Nanobody design against a PilZ domain-containing protein

The target is a PilZ domain-containing protein, possibly represented here by just one domain. Its site is a face of β-strands and the loops around them. The binder is a 112-residue nanobody, numbered sequentially along its chain rather than by an antibody scheme. All structures and binding changes are computed predictions, unconfirmed by measurement.

Target sequence: MIEKRAAQRHRVFKGGTITFESSGISCTVRNMSAGGAAIDLDTPVTLPQSFTLSIARDDFVRNCRTVWRSDKRVGLAFVQ

Starting binder: EVQLVESGGGLVQAGGSLRLSCVASGITEPSDWMAWYRQPPGNERDWVATIYGGKPYYADSVKGRFTVSRDNAKNTLYLQMNSLEPEDTATYYCWDFDYDIWGQGTLVTVSS

Predicted structure:
């Protein structure tokens, strides 16, 4: 596509929290779709394969798997 | 209009193989992130495999048996399924992140 910003059609820029074990890590949710999300992490932290993403303002909570990562940007699959 | 159309499903015996195709139409350039999901009878849709930037990723339950690939010239995403088991029985859906669309699904039934 000539439109290099196709993902901008789902742009959200919402604060989110990743929760695993006893840890909570802040993130920015950049794009969101029915099957997954692209997020940015503020710090260079290693995520486990499975965790929970929550967006308190939206009452959104989903179990996630890490799918891909590029620097601070992480792709998540929403799972059951 | 952007559409995803899955094909290649059918009835196969355990141990067999199938290759699913997902043809994307109305797209002038391929998306960086596409995936396969499946919905077993009576269950919710679950993630199977993803291709992002040409690199494949798999759910643990299918690693070593399934291979996801893409032919950008044909705007087609593939799922090669080998060593099929009855628990692989499901409707398989193609998904595109950029357009947030699903195909209609293609049914795979694995008999023992």
């Amino acid at each position: 596509m000539i439109e290099k910003r196709a993902a901008q059609r789902h742009r959200v820029f919402k604060g989110g929290t990743i929760t695993f074990e006893s840890s909570g890590i802040s993130c920015t949710v950049r794009n969101m779709s029915a099957g997954g999300a692209a997020i940015d992490l503020d710090t260079p932290v290693t995520l486990p394969q499975s965790f929970t993403l929550s967006i308190a303002r939206d009452d959104f909570v989903r179990n996630c798997r890490t799918v891909w990562r590029s620097d601070k940007r992480v792709g998540l699959a929403f799972v059951q | 209009e952007v559409q995803l159309v899955e094909s290649g499903g059918g009835l196969v015996q355990a141990g067999g193989s199938l290759r699913l195709s997902c043809v994307a139409s109305g797209i002038t350039e391929p998306s960086d992130w596409m995936a396969w999901y499946r919905q077993p009878p009576g269950n919710e849709r679950d993630w199977v495999a993803t291709i992002y930037g040409g690199k494949p990723y798999y759910a643990d339950s299918v690693k070593g048996r399934f291979t996801v690939s893409r032919d950008n010239a044909k705007n087609t995403l593939y799922l090669q399924m080998n060593s099929l088991e009855p628990e692989d029985t499901a409707t398989y859906y193609c998904w595109d992140f950029d357009y947030d669309i699903w195909g209609q699904g293609t049914l795979v039934t694995v008999s023992s």

At the start, the binder's CDR1 and CDR2 meet strand residues including the target's Ala37, Val67 and Trp68. CDR3 lies near the target's His10 and Ser33 to Gly35, and framework residues also reach the site. Each design is compared with the parent sequence, meaning the best one so far.

Design 1. The binder takes p.Thr28Val + p.Pro30Asp in CDR1, where Thr28 grazes the target's Ile2 and Pro30 has no lasting contact. With this pair, the predicted hold on the target is essentially unchanged, and the parent sequence stays. Neither new residue settles against the target, which suggests that this stretch contributes little.

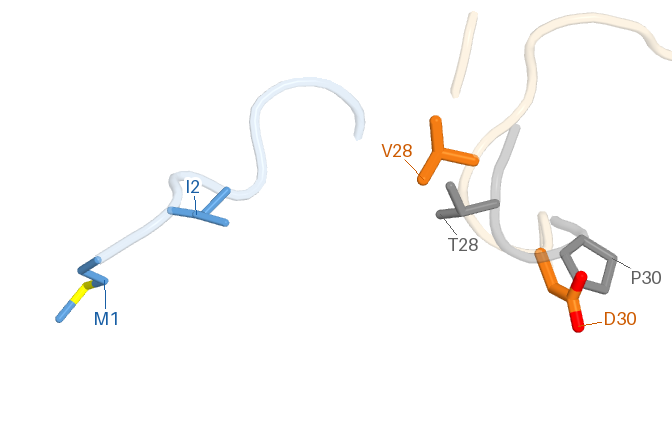
The p.Thr28Val + p.Pro30Asp mutations near target Met1 and Ile2, with old side chains gray, new ones orange and target residues blue. Throughout, dashed lines are the polar contacts of just the one model drawn; the description keeps to bonds found in a majority of the models.

Design 2. The mutations are p.Ala59Val + p.Phe97Leu. Ala59 in CDR2 brushes the target's Arg65, while Phe97 in CDR3 rests on the target's Asn31, Ser33 and Ala37 and hydrogen-bonds to Ser33 through its backbone. Predicted binding is sharply down against the parent sequence, which is kept. No reliable pose emerges. Leucine may be a poor substitute for a flat ring on this surface, although Val59 could share the blame.

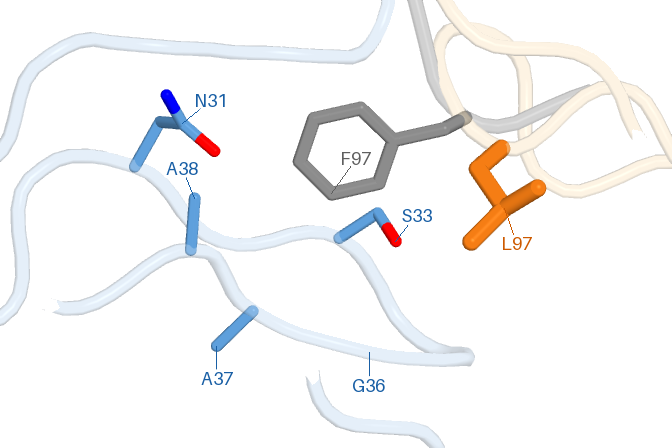
The p.Phe97Leu mutation with target Asn31, Ser33 and Gly36 to Ala38.

Design 3. Here p.Trp95Val + p.Phe97Met replaces two CDR3 aromatics: Trp95 lies on the target's Ser33 and Gly35, and Phe97 on its Asn31, Ser33 and Ala37. The mutant should bind far less avidly than the parent sequence and is dropped. Its placement is uncertain. Small target residues leave backbone exposed, and rings probably cover it better than a short branched or flexible side chain.

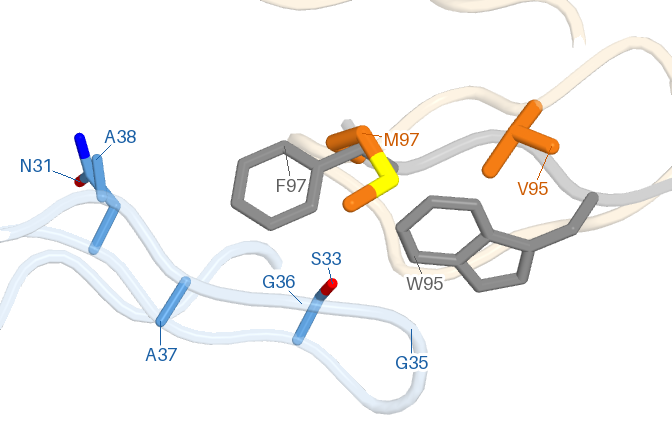
The p.Trp95Val + p.Phe97Met mutations with target Asn31, Ser33 and Gly35 to Ala38.

Design 4. In CDR2, p.Tyr52Val + p.Tyr57Phe changes two tyrosines that lean on the target's Trp68, with Tyr57 also touching its Val67. Carrying both, the binder is expected to attach less firmly, so the parent sequence remains. The model cannot place it with confidence. Since position 57 loses only a hydroxyl, removal of the ring at 52 is a plausible cause, but the two are not separated.

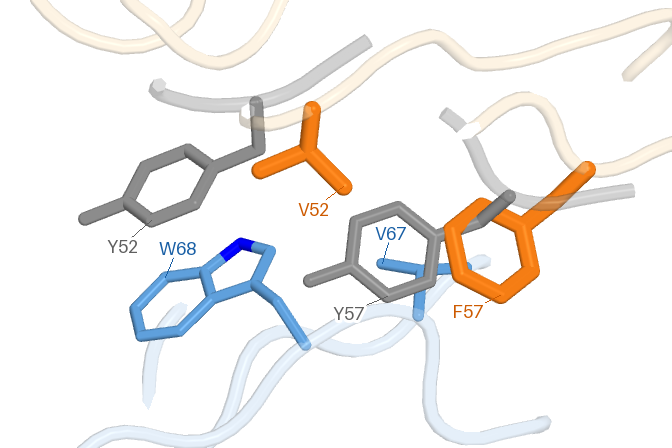
The p.Tyr52Val + p.Tyr57Phe mutations with target Val67 and Trp68.

Design 5. The pair p.Thr28Met + p.Trp33Asp alters CDR1. Thr28 only skims the target's Ile2, whereas Trp33 spans its Ala37, Trp68, Gly75 and Leu76. Our model suggests that the pair severely hinders recognition, and it is discarded. There is no dependable pose. Aspartate would put a small charged group on a largely nonpolar patch, making it the likelier culprit.

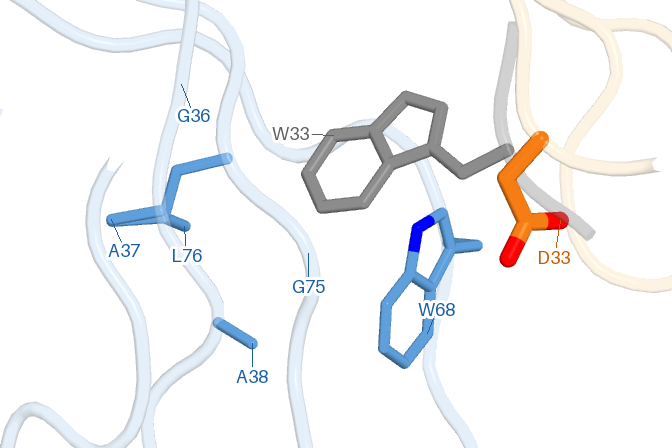
The p.Trp33Asp variant laid onto the earlier pose, with target Gly36 to Ala38, Trp68, Gly75 and Leu76.

Design 6. The single mutation p.Tyr57Asn replaces the CDR2 ring that sits against the target's Val67 and Trp68. The predicted hold tightens, and this becomes the parent sequence. Asn57 gives up Trp68 but still touches Val67 and now hydrogen-bonds to its backbone. Elsewhere, the binder's Trp33 reaches the target's Val67, its Trp47 meets the target's Arg65, and its Asp46 hydrogen-bonds to the backbone of the target's Gln80. A short polar side chain seems to satisfy an exposed strand backbone and may let its neighbours seat more closely.

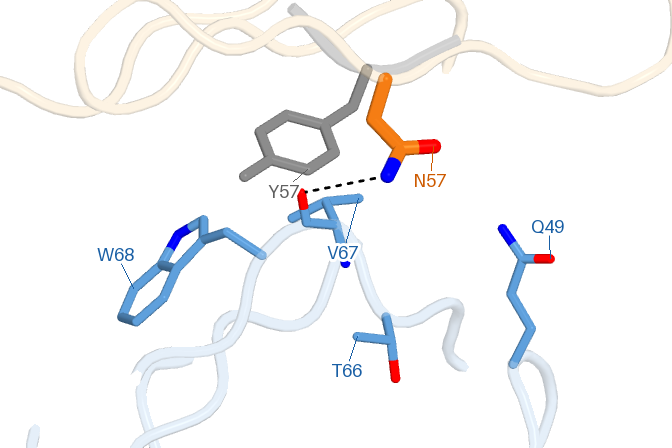
The p.Tyr57Asn mutation with target Gln49, Thr66, Val67 and Trp68.

Design 7. Next comes p.Trp33Tyr + p.Phe97Leu. The binder's Trp33 now covers the target's Ala37, Ala38, Val67, Trp68, Gly75 and Leu76, while Phe97 retains its contacts around the target's Ser33. Computed binding falls steeply, leaving the parent sequence in place. No convincing pose is found. Tyrosine may be too small for the patch, but Leu97 also appears in design 2 and could account for the loss.

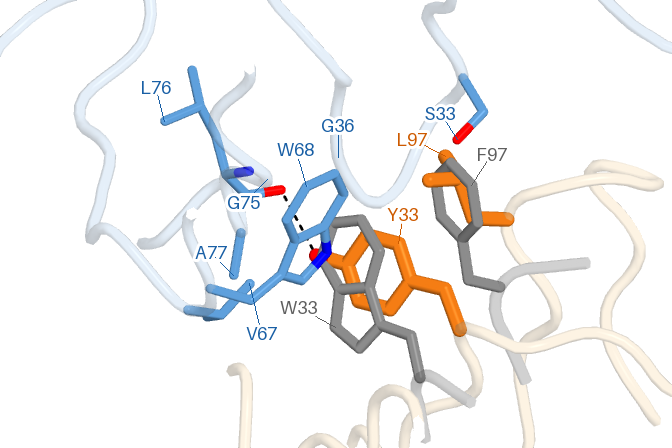
The p.Trp33Tyr + p.Phe97Leu mutations with target Ser33, Gly36, Val67, Trp68 and Gly75 to Ala77.

Design 8. The mutations p.Trp33Phe + p.Tyr58Asp change the same broadly contacting tryptophan and a CDR2 tyrosine that just reaches the target's Arg65. This mutant should bind much less avidly and is not retained. Its pose is unresolved. Together with design 7, this suggests that a single ring cannot stand in for the indole, though the new charge at 58 may also matter.

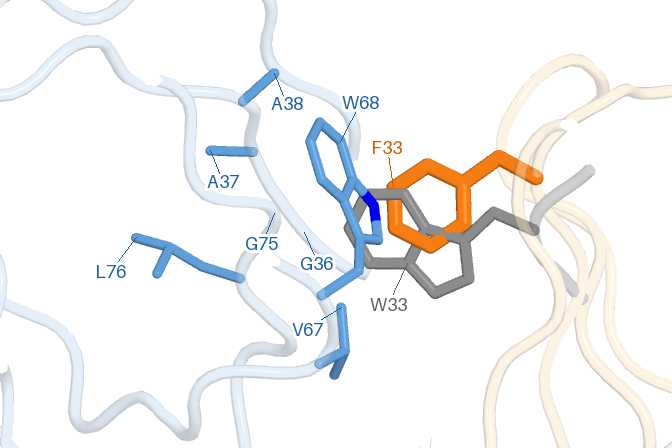
The p.Trp33Phe mutation with target Gly36 to Ala38, Val67, Trp68, Gly75 and Leu76.

Design 9. In p.Tyr52His + p.Asn57Tyr, the binder exchanges Tyr52, which lies on the target's Trp68, and Asn57, which bonds to the backbone of the target's Val67. It is predicted to attach far less firmly, and the parent sequence stands. Both new rings touch Trp68, but the bond to Val67 is gone. The binder also loses the hydrogen bonds from Asp46 to the target's Gln80 and from Phe97 to the target's Ser33, along with Trp95's contact on that serine. Undoing design 6 probably explains part of the drop, and the smaller, more polar His52 may add to it.

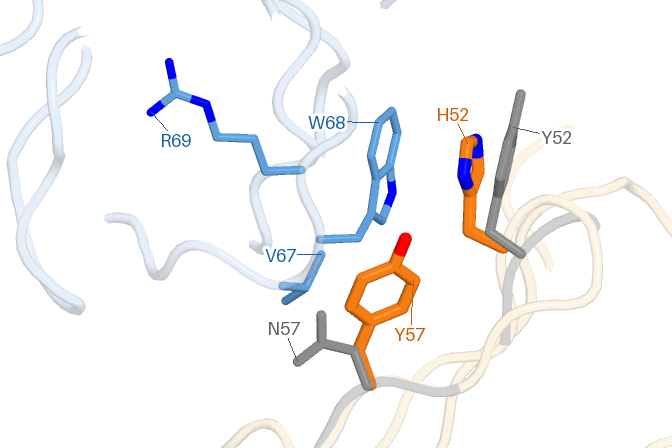
The p.Tyr52His + p.Asn57Tyr mutations with target Val67, Trp68 and Arg69, the old binder laid onto the new pose.

Design 10. The binder takes p.Tyr52Asp + p.Tyr99Leu. Tyr52 rests on the target's Trp68, and Tyr99 in CDR3 has no persistent partner. The model suggests greatly hindered recognition, so neither mutation is kept. It offers no trustworthy pose. A carboxylate is probably a poor neighbour for the target's indole, although Leu99 could also disturb CDR3.

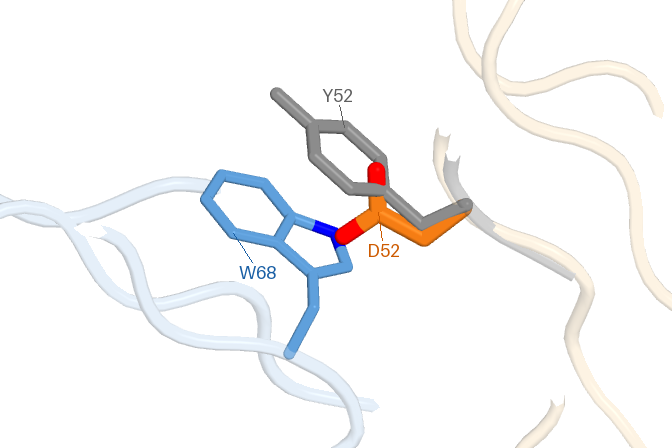
The p.Tyr52Asp variant laid onto the earlier pose, with target Trp68.

Design 11. The pair p.Gly53Lys + p.Asn57Thr changes a CDR2 glycine with no regular target contact and the asparagine bonded to the target's Val67. The modelled hold tightens, and both mutations enter the parent sequence. Thr57 preserves the backbone hydrogen bond and the packing on Val67, while Lys53 finds no stable partner. The contacts do not explain the gain. Threonine's preference for strands could help, but neither mutation can be credited alone.

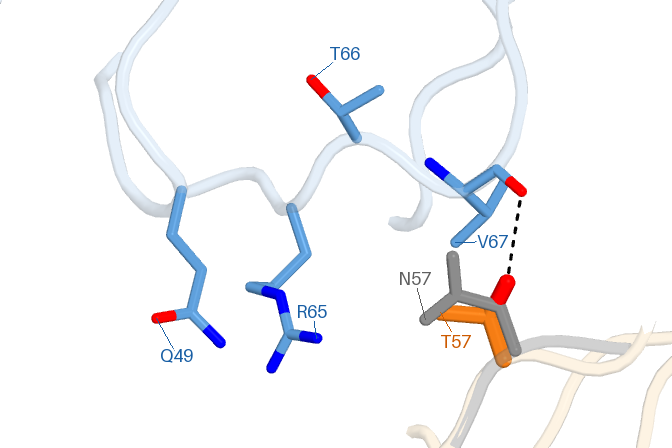
The p.Asn57Thr mutation with target Gln49 and Arg65 to Val67.

Design 12. Now p.Pro30Asp is tried by itself, at a CDR1 position that makes no sustained contact. Predicted binding is about flat, and the parent sequence is retained. Asp30 also stays clear of the target. The binder's Asp98 gains a salt bridge with the target's Arg9, while its Asp100 stops packing on the target's His10. These changes may offset each other or simply be minor.

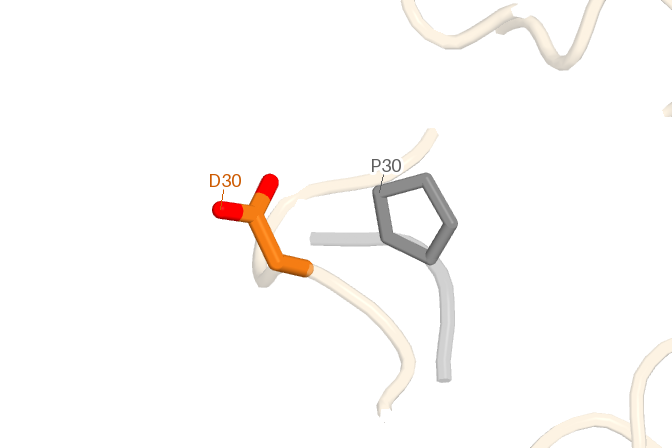
The p.Pro30Asp mutation, with no target residue close enough to be drawn.

Design 13. In CDR2, p.Thr50Gln + p.Tyr58Phe replaces a threonine set against the target's Val67 and a tyrosine at the fringe of its Arg65. The mutant should bind far less avidly and is set aside. It cannot be positioned reliably. The longer, polar glutamine may crowd Val67, though the lost hydroxyl at 58 is not ruled out.

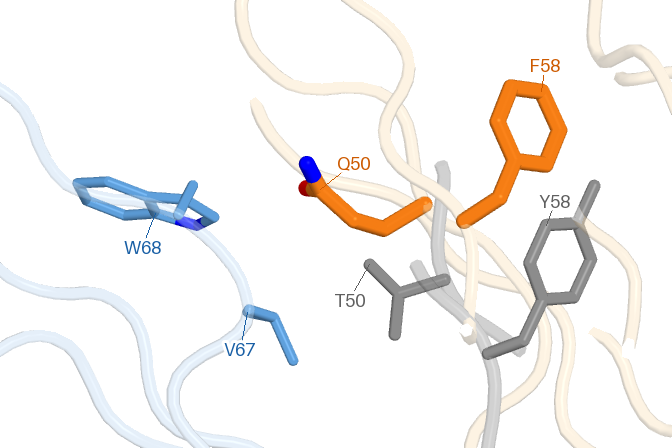
The p.Thr50Gln + p.Tyr58Phe mutations with target Val67 and Trp68.

Design 14. The mutations are p.Thr57Tyr + p.Trp95His. Thr57 packs and hydrogen-bonds at the target's Val67, and Trp95 covers the target's Ser33 and Gly35. Carrying both, the binder is expected to attach more firmly, and this becomes the parent sequence. The pose shifts. His95 stays on Gly35 and hydrogen-bonds to its backbone and to Ser33, while Tyr57 trades the backbone bond for packing on both Val67 and the target's Trp68. In the framework, Tyr37 gains the target's Ala77, Glu44 gains its Val79, and Arg45 now pairs backbone to backbone with its Gln80. The binder's Trp33 lets go of the target's Val67 and Leu76. Histidine plausibly suits this spot by combining a flat ring with polar nitrogens, but its effect is not isolated, and the new pose may also suit Tyr57 better.

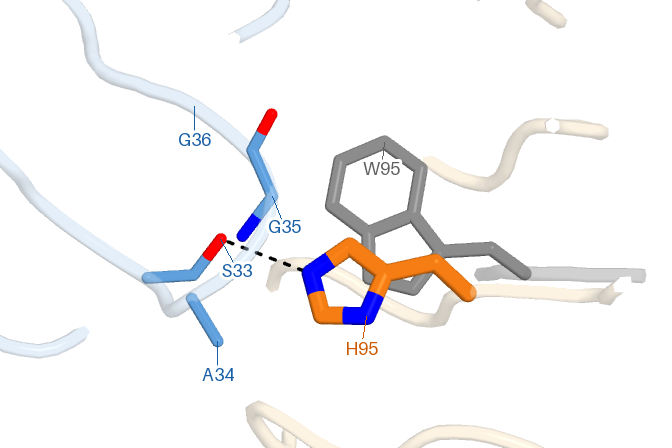
The p.Trp95His mutation with target Ser33 to Gly36.

Design 15. The pair p.Tyr57Phe + p.Asp100His alters the ring on the target's Val67 and Trp68 and a CDR3 aspartate. That aspartate touches the target's Ser33 and hydrogen-bonds to its His10 and the backbone of its Ala34. Our model suggests strongly hindered recognition, and the parent sequence is kept. No pose is well supported. Histidine probably cannot reproduce the carboxylate's bonds, though Phe57 also features in the predicted loss of design 4.

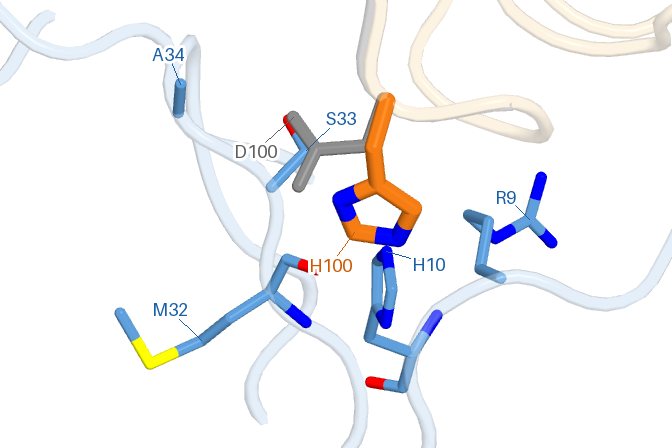
The p.Asp100His variant laid onto the earlier pose, with target Arg9, His10 and Met32 to Ala34.

Design 16. In CDR3, p.Phe97Asn + p.Tyr99Phe changes Phe97, now lying over the target's Gly35 and Gly36, and Tyr99, in slight contact with its Ala7. The predicted hold loosens greatly, and the pair is dropped. The binding arrangement is uncertain. A small amide likely covers the glycines less well than a ring, consistent with the other replacements at 97.

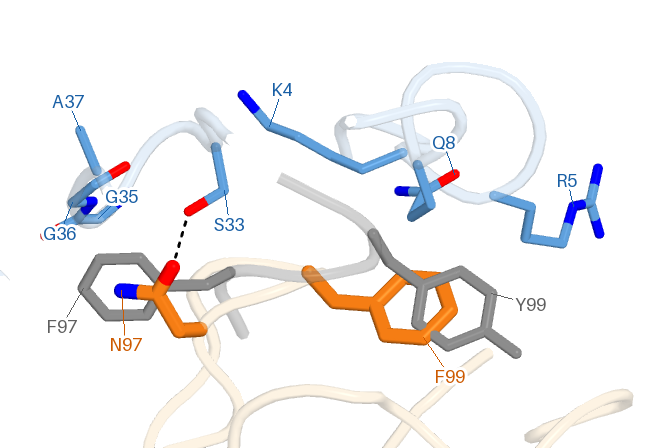
The p.Phe97Asn + p.Tyr99Phe mutations with target Lys4, Arg5, Gln8, Ser33 and Gly35 to Ala37.

Design 17. The binder takes p.Glu29Pro + p.Asp100Ser. Glu29 in CDR1 grazes the target's Lys4, and Asp100 bonds to its His10 and Ala34. Computed binding is far down against the parent sequence, which stays. No credible pose results. Serine may lack the reach and charge to bridge those partners, and proline could also distort CDR1.

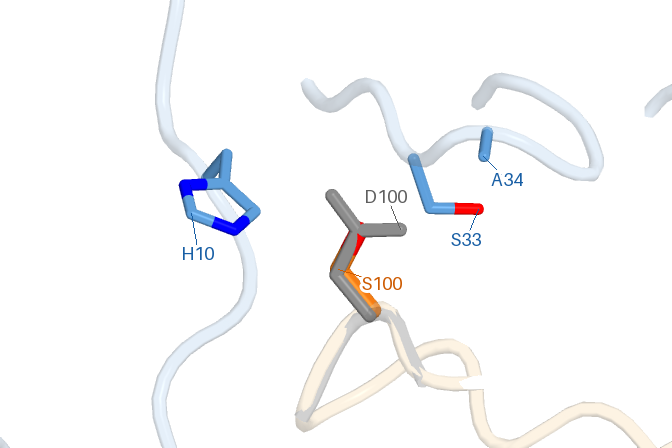
The p.Asp100Ser variant laid onto the earlier pose, with target His10, Ser33 and Ala34.

The best overall is design 14, with a confidently modelled interface and predicted binding far better than the start. It differs from the starting binder by p.Gly53Lys + p.Trp95His, as position 57 has returned to tyrosine by way of asparagine and threonine.

Final binder: EVQLVESGGGLVQAGGSLRLSCVASGITEPSDWMAWYRQPPGNERDWVATIYKGKPYYADSVKGRFTVSRDNAKNTLYLQMNSLEPEDTATYYCHDFDYDIWGQGTLVTVSS

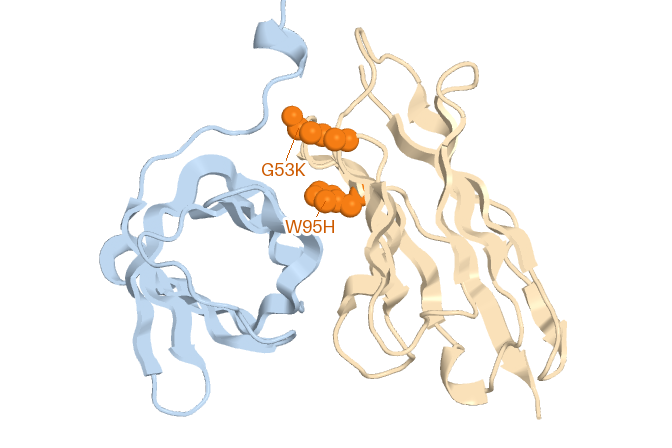
The final complex, with the target pale blue, the binder pale orange and side chains that differ from the start as orange spheres.

Against this target, the predictions favor broad rings over its small residues and polar groups placed at its exposed backbone. In the binder, they favor Trp33 over the target's Ala37, Ala38, Trp68 and Gly75, Tyr52 on its Trp68, and compact Thr50 on its Val67. Position 57 depends on context: asparagine or threonine can bond to the backbone of the target's Val67, while tyrosine serves alongside His95. In CDR3, the favored set is a polar ring at 95 for the target's Ser33 and Gly35, phenylalanine at 97 over its glycines, and aspartate at 100 for its His10 and Ala34.

The framework also carries the modelled interface. The binder's Tyr37 and Trp102 meet the target's Gly35, Trp47 lies on its Arg65, Val67 and Ala77, Asp46 forms a salt bridge with its Arg65, and Arg45 pairs with the backbone of its Gln80. None of these is mutated here. Binder positions 28 and 30 appear to offer little, and Lys53 has no demonstrated role of its own. The predictions argue against shrinking the rings at 33, 52 or 97, placing acids at 33 or 52, lengthening 50, or removing the carboxylate at 100, although each of these cautions rests on paired mutations.